# Side-chain changes in a minibinder against a glycosyl transferase family protein

The target was a glycosyl transferase family protein from the Microgenomates group, possibly a single domain of it. Its binding site was largely hydrophobic, formed by helices and adjoining loops. Every structure and binding outcome described here was computed rather than measured.

Target sequence: MNDPVGAKTLDIMAGAKNYNRWLFGQIRPWLVSPVAEVGAGTGTFVQMMSDLGLAVTAVDYNPQYLKVIQKNHSGISTLEMNLEKPWPAALRNKFSSVISLNVIEHITDDFQALANIFAMLRPSGRAVILVPAHGWAYGTLDKNLGHVRRYDAKSLTKLLESAGFTVTCVRYLNILGLIGWWVNGVLFRKPTIPTSQLRFFDFISPSFFSLEKYISLPIGLSLLAVARKP

The starting minibinder, 86 residues long, served as the first lead: MELNFYALFLRNDEKYLFMRFKATEKFAKLLIEYAKFLAKEYNLEFDGLKITEETYEKLYKKFDGNMPKKLTEEEYEKIKKEVEGQ

Co-folded model of the target and the binder:
């Protein structure tokens, strides 16, 4: 239940402001109120969406994270729900957009999780899904974060289609992050990424990401999928 | 935008890492700078080489796609000779 390594990683990643801003830019075109974020964590992206005036609901199974959101972001709707359990009928077809950033890789029944996300969406609504990419990049960092798996474009597309979605976009993101992840988690089997490496990464990332947006690369740390409910 | 082709080689006494990619020169420069930083952090020898499209395609077929690869010493030396011989 308590995960000191996971908690430390979340604290460090919250400090990667350039990366988080860039990632938000990748999902922003798909955000239409009302929006739900599943696995909202401590609320980094909830805050960014709220700052744009979006109607946001933060969804998480962990009540401690929701307490942090409520403390730091009063007036934001919160919902304690487990994505592995059937979604309440009263909450079906409620959202125009649902975002899920680094969530379903922790869930044994990722099909059920996606089926619930599908249920949350209004017709023509969109899910934005971010997951770790490439099975061969699975290492100690993944294990320590409780990742059950990593995905490729084919497997994620197939999974989303099986849940009823039409997949409109699938692309790999963050090739620099992949290198750092693989070196630390696969090659040297570190329990977490050293803070100095994360700071260096975040420092150089604006220049790198400005160029990455013009190039579709077949590899990256993360896989972004955008999927529509027909 | 003109794409060039690259191979990265990292090693120490026990570990041998290979990666290939294609990118614009500016993007590749940033990627190589980051890889050098990580190599320094872990005392890895680093070599980054611009390669021909022909060599890139041969390596693509051999590794069935784009990915970082952990290699045996034999594999590493064989690939590096191939790249250096282009």
């Amino acid at each position: 239940m308590n995960d000191p390594v996971g908690a430390k990683t979340l604290d460090i990643m919250a400090g990667a402001k350039n990366y988080n801003r860039w990632l938000f830019g990748q999902i922003r075109p798909w955000l239409v109120s009302p929006v739900a974020e599943v696995g909202a964590g401590t609320g980094t992206f909830v805050q960014m969406m709220s700052d744009l005036g979006l109607a946001v609901t933060a969804v998480d199974y962990n009540p401690q994270y929701l307490k942090v959101i409520q403390k730091n972001h009063s007036g934001i709707s919160t919902l304690e729900m487990n994505l592995e359990k059937p979604w309440p009928a009263a909450l079906r077809n409620k959202f125009s957009s649902v975002i899920s950033l680094n969530v379903i890789e922790h869930i044994t029944d990722d099909f059920q999780a996606l089926a619930n996300i599908f249920a949350m969406l209004r017709p023509s609504g969109r899910a934005v899904i971010l997951v770790p990419a490439h099975g061969w990049a699975y290492g100690t960092l993944d294990k320590n974060l409780g990742h059950v798996r990593r995905y490729d474009a084919k497997s994620l597309t197939k999974l989303l289609e099986s849940a009823g979605f039409t997949v409109t976009c699938v692309r790999y993101l963050n090739i620099l992050g992949l290198i750092g992840w693989w070196v630390n988690g696969v090659l040297f089997r570190k329990p977490t990424i050293p803070t100095s490496q994360l700071r260096f990464f975040d420092f150089i990332s604006p220049s790198f990401f400005s160029l990455e947006k013009y190039i579709s690369l077949p590899i990256g740390l993360s896989l972004l999928a955008v999927a529509r409910k027909p | 935008m003109e794409l060039n082709f690259y191979a990265l080689f990292l090693r120490n006494d026990e570990k041998y890492l290979f990666m290939r990619f294609k990118a614009t020169e500016k993007f590749a420069k940033l990627l190589i700078e980051y890889a050098k930083f990580l190599a320094k952090e872990y005392n890895l020898e680093f070599d980054g080489l611009k390669i021909t499209e022909e060599t890139y395609e041969k390596l693509y077929k051999k590794f069935d796609g784009n990915m970082p690869k952990k290699l045996t010493e034999e594999e590493y030396e064989k690939i590096k000779k191939e790249v250096e011989g282009q």

## 1. M19A and K26R

The prediction for M19A with K26R was essentially unchanged binding. On binder strand 2, M19 had rested against target I175 and I179, whereas alanine only grazed I219. In helix 1, R26 met target L211 as lysine had. New contacts elsewhere may have compensated, but neither mutation was retained.

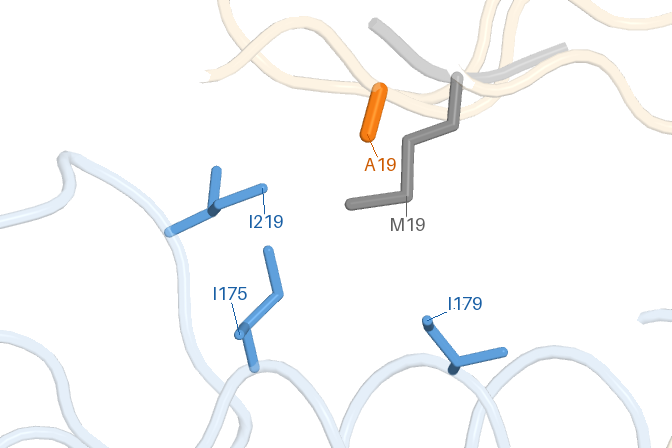
M19A near target I175, I179 and I219, with the old side chain gray, the new one orange and target residues blue. Here and below, any dashes link polar atoms that lie close in one sampled model; the text follows the consensus of the predictions, so the two can differ.

## 2. K15E, F37W and Y42R

Introduced into the current lead, K15E, F37W and Y42R produced a large predicted loss of binding and were discarded. The binder's loop residue K15 had lain against target L187 and F188, and F37 against Q197 and F200. Binder Y42 had packed among V183, N184, F188 and K190, hydrogen-bonding to N184 and Q197. The mutant could not be placed reliably on the target, leaving the cause unresolved.

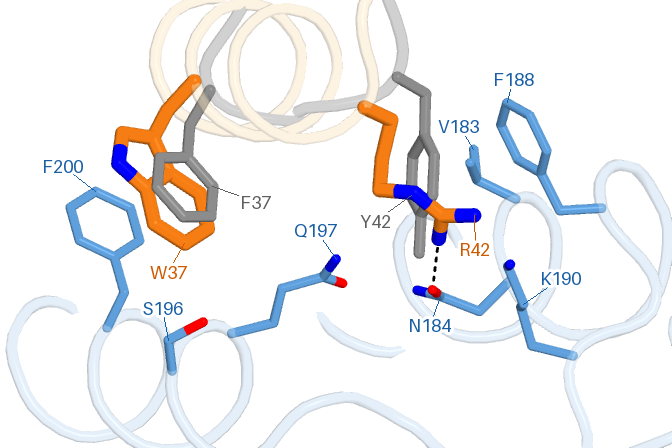
Y42R and F37W near target V183, N184, F188, Q197 and F200.

## 3. L30R and L31F

With L30R and L31F in helix 1, the binder was expected to bind less tightly. R30 still met target S207 and F208, adding a hydrogen bond to S207, while F31 exchanged target I175 for F208. Charge or extra bulk may have suited this nonpolar surface poorly, and both leucines stayed.

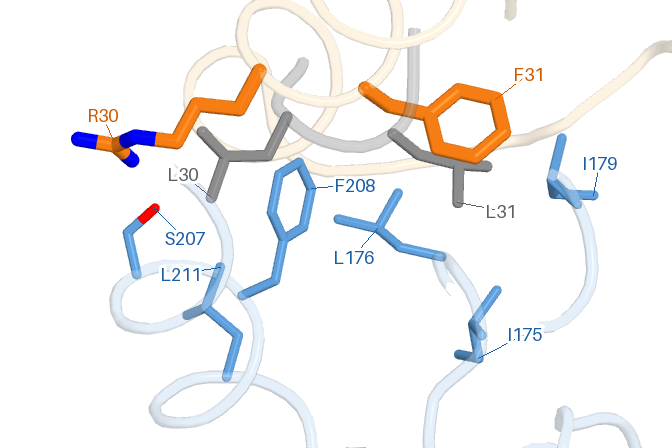
L31F and L30R near target I175, L176, I179, S207 and F208.

## 4. M19Y and K70R

For M19Y with K70R, predicted binding was level, and the current lead stood. Like alanine, Y19 lost target I175 and I179, suggesting that those contacts were dispensable. On strand 4, R70 gave up lysine's packing on target W182 but also its proximity to the like-charged R189, effects that may have cancelled.

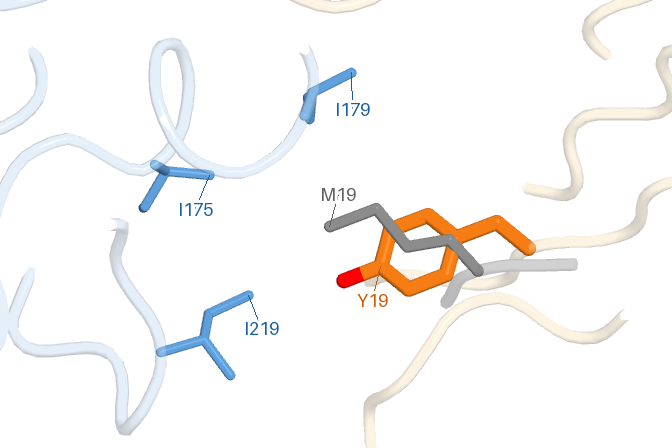
M19Y near target I175, I179 and I219.

## 5. Y34F

Introduced into the current lead, Y34F lowered predicted binding and was dropped. In helix 1, Y34 had sat among target L176, I179, G180, F200, F201 and I204. Without the hydroxyl, the ring lost F201, and binder Y42 no longer packed on N184. A small shift in this design's fit may have been responsible.

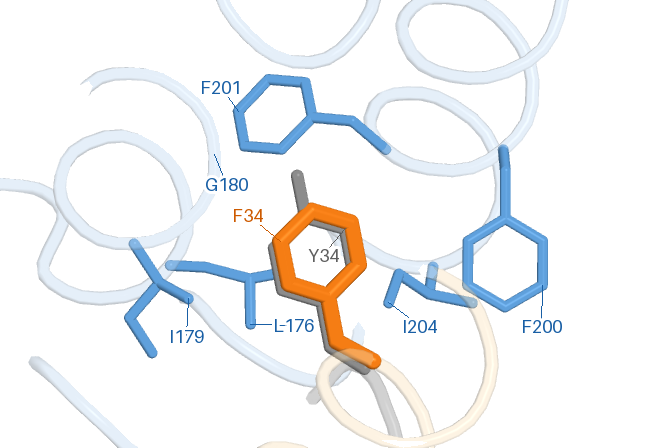
Y34F among target L176, I179, G180, F200, F201 and I204.

## 6. P68S

With P68S, the binder was expected to bind more weakly, so the mutation was set aside. On strand 4, proline had touched target W136 and W182, but serine reached only W182. A small polar side chain probably covered these aromatic rings poorly.

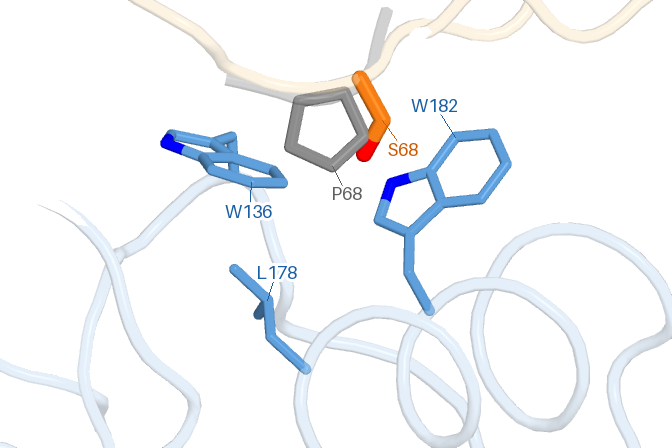
P68S beside target W136 and W182.

## 7. P68F

The prediction for P68F was stronger binding, and this design became the current lead. Phenylalanine kept both target tryptophans and extended to L178 and I179, while binder N66 gained a hydrogen bond to W136. Together with the serine result, this suggested that the patch favored nonpolar cover.

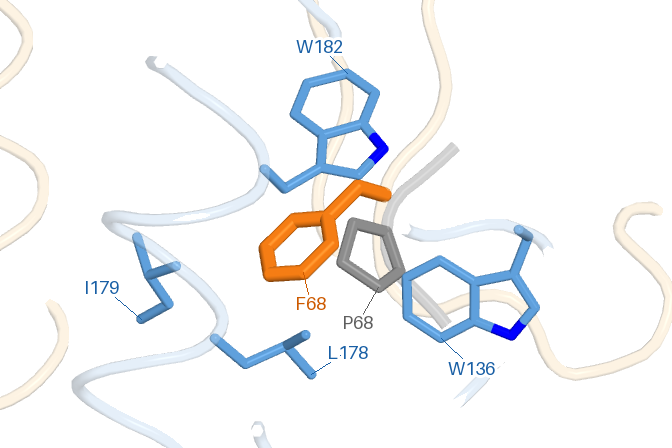
P68F beside target W136, L178, I179 and W182.

## 8. L17N

Introduced into the current lead, L17N weakened predicted binding and was rejected. On strand 2, asparagine touched target W182 and L187 just as leucine had, so lost contacts did not explain the result. Burying a polar amide against hydrophobic residues was a plausible cost.

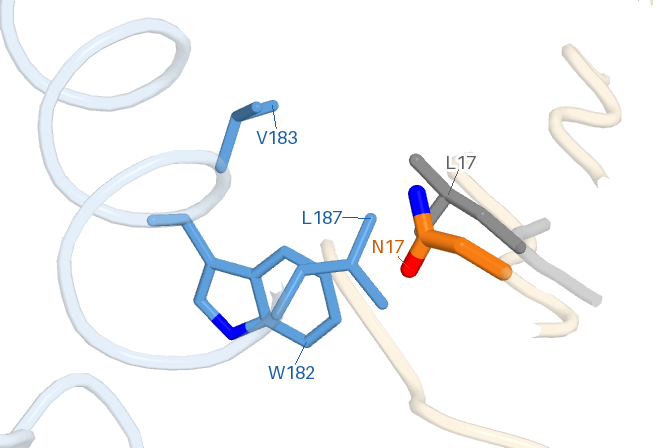
L17N beside target W182 and L187.

## 9. F27A and A35V

With F27A and A35V in helix 1, the binder was expected to bind more tightly, and both were carried forward. F27 had touched target I175, F208, L211, E212 and I215, whereas alanine met Y214 and I215. V35 reached target I179, which A35 had not, and binder K22 formed a backbone hydrogen bond with S216. Removing the ring may have let strand 2 approach the target loop, although neither mutation was tested alone.

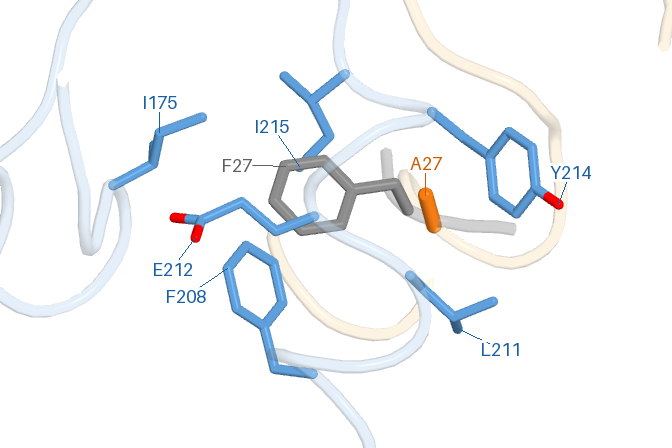
F27A near target F208, L211, Y214 and I215.

## 10. L17F, K26Y and Y42A

For L17F, K26Y and Y42A, predicted binding fell sharply, and none was kept. F17 added target V183 and L187 to its W182 contact, and Y26 stayed on L211. A42, in helix 1, retained only F188 and lost both of tyrosine's hydrogen bonds. That loss was the likeliest cause, though the combination prevented firm attribution.

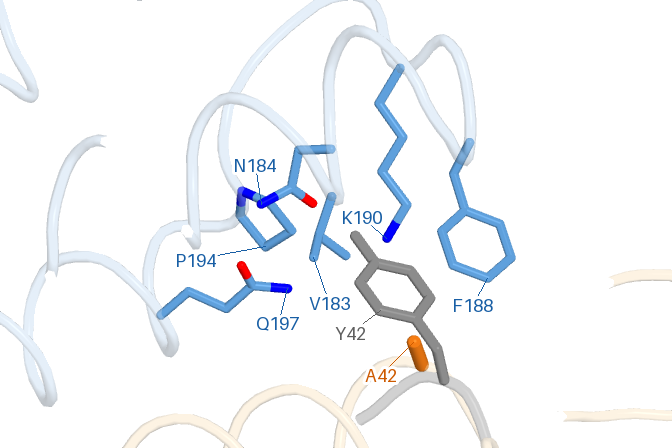
Y42A near target V183, N184, F188, K190 and Q197.

## 11. A23G, F37Y and Y56H

Introduced into the current lead, A23G, F37Y and Y56H produced no net change in predicted binding and were not adopted. On strand 2, glycine loosened alanine's contact with target I215. Y37 preserved the aromatic packing on Q197 and F200, while H56, in helix 2, lost only a marginal contact with L217.

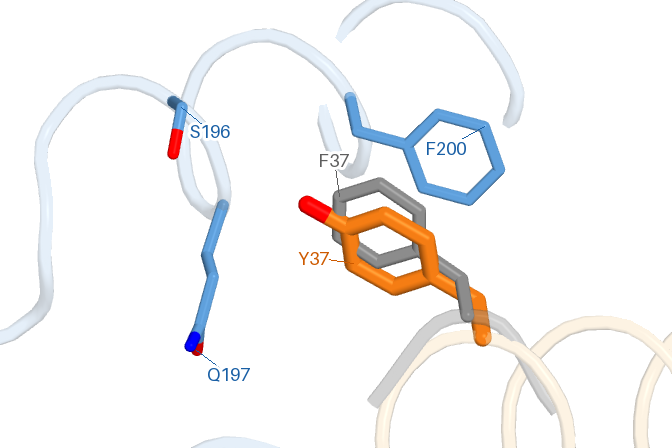
F37Y beside target Q197 and F200.

## 12. Y34F

With Y34F in this later background, the binder was expected to bind about as tightly as the current lead. Unlike in trial 5, phenylalanine kept all of tyrosine's target neighbors, including F201, suggesting that the hydroxyl's value depended on context. Tyrosine was retained.

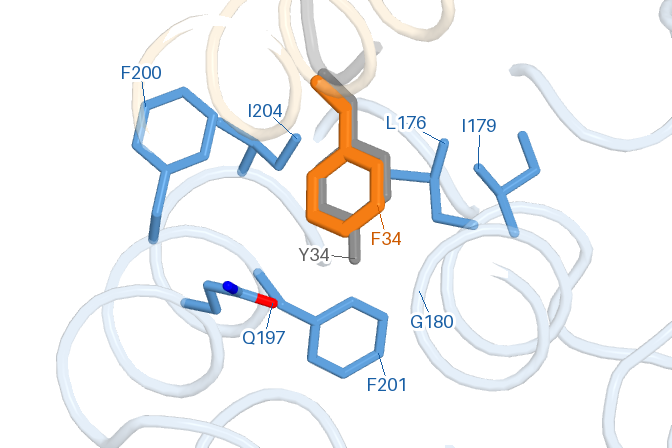
Y34F among target L176, I179, F200, F201 and I204.

## 13. E33L, N66Q and F68I

The prediction for E33L, N66Q and F68I was improved binding, and all three entered the current lead. In helix 1, L33 brushed target F200, and in a loop, Q66 packed on W136; neither predecessor had held a steady contact in the preceding lead. I68 kept both tryptophans but released L178 and I179, while binder M67 picked up I179. Neighboring residues may thus have shared the hydrophobic cover, but no single mutation could be credited.

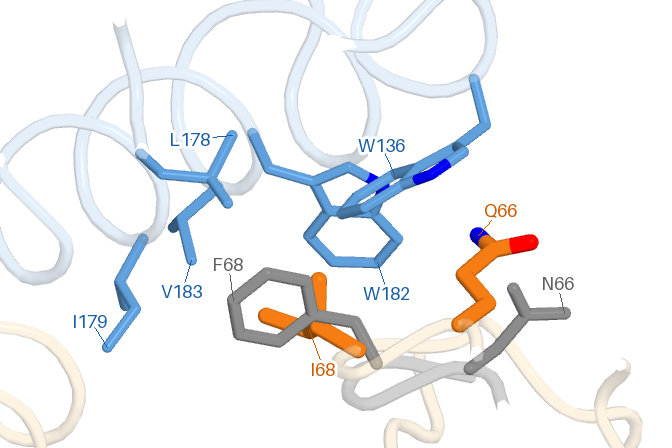
F68I and N66Q near target W136, L178, I179 and W182.

## 14. Y34F

Introduced into the new lead, Y34F left predicted binding about the same and was not kept. The ring again preserved tyrosine's contacts, and binder L33 settled onto target F200. Here too, the ring appeared to suffice without its hydroxyl.

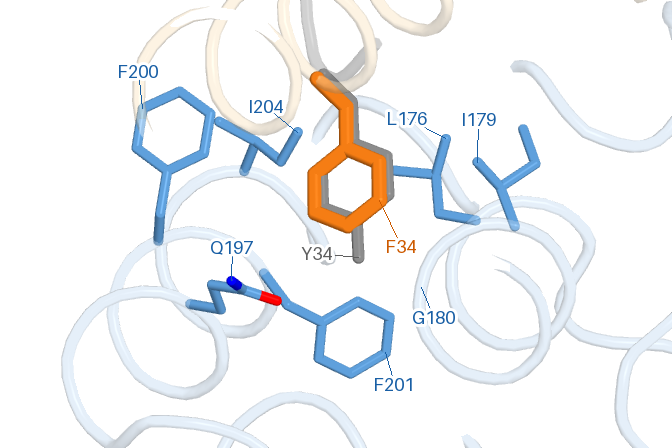
Y34F near target L176, I179, G180, F200 and F201.

## 15. A23P

With A23P, the binder was expected to bind far less tightly, so alanine stayed. Proline scarcely reached target I215, binder A27 also lost that residue, and T24 stopped packing on Y214. Binder K15 lost its hydrogen bond to the L187 backbone. Rigid and lacking an amide hydrogen, proline probably distorted strand 2 where it met the target.

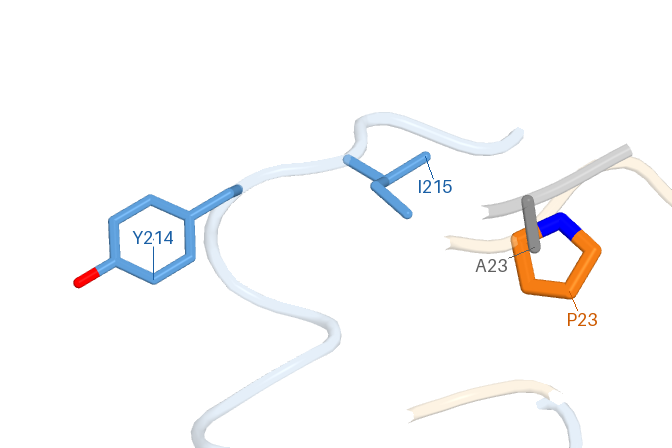
A23P beside target Y214 and I215.

## 16. L3N, K26H and L31A

For L3N, K26H and L31A, predicted binding was flat, and the current lead was retained. N3 lost faint loop contacts with target Y214 and S216, and H26 remained on L211. A31 gave up leucine's firm packing on L176 and I179. The contacts did not clearly explain why this was tolerated.

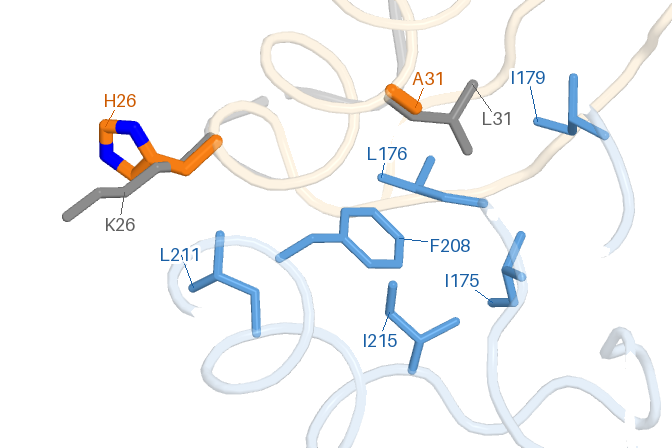
L31A and K26H near target L176, I179, F208 and L211.

## The final design and the target's preferences

The best design came from trial 13 and differed from the start by F27A, E33L, A35V, N66Q and P68I. It was predicted to bind far better, with a confidently modelled interface.

Final sequence: MELNFYALFLRNDEKYLFMRFKATEKAAKLLILYVKFLAKEYNLEFDGLKITEETYEKLYKKFDGQMIKKLTEEEYEKIKKEVEGQ

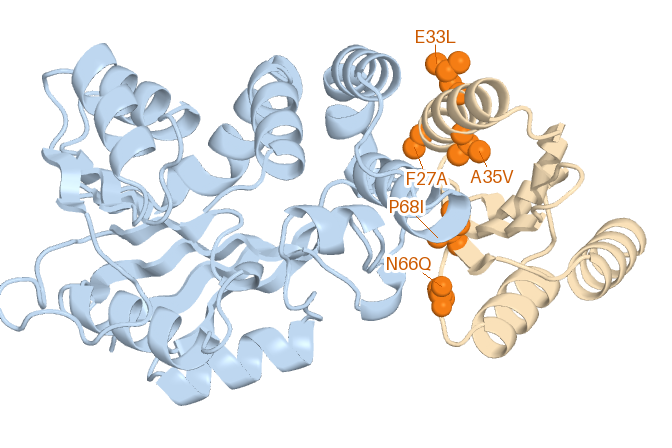
The final complex, with the target pale blue, the binder pale orange and side chains differing from the start as orange spheres.

The predictions favored a hydrophobic face on binder helix 1, with L30 against target F208, an aromatic ring at 34 near I179 and F200, and F37 and L38 alongside. Y42 combined packing with hydrogen bonds to target N184 and Q197, and both combinations that replaced it fared badly. Alanine at 27 with valine at 35 was favored, accompanied by backbone pairing with the target loop at Y214 to S216.

Around target W136 and W182, the predictions favored nonpolar side chains at binder positions 17 and 68, while positions 19 and 26 appeared permissive. They argued against small polar residues at 17 or 68, proline at 23, and arginine at 30 combined with phenylalanine at 31.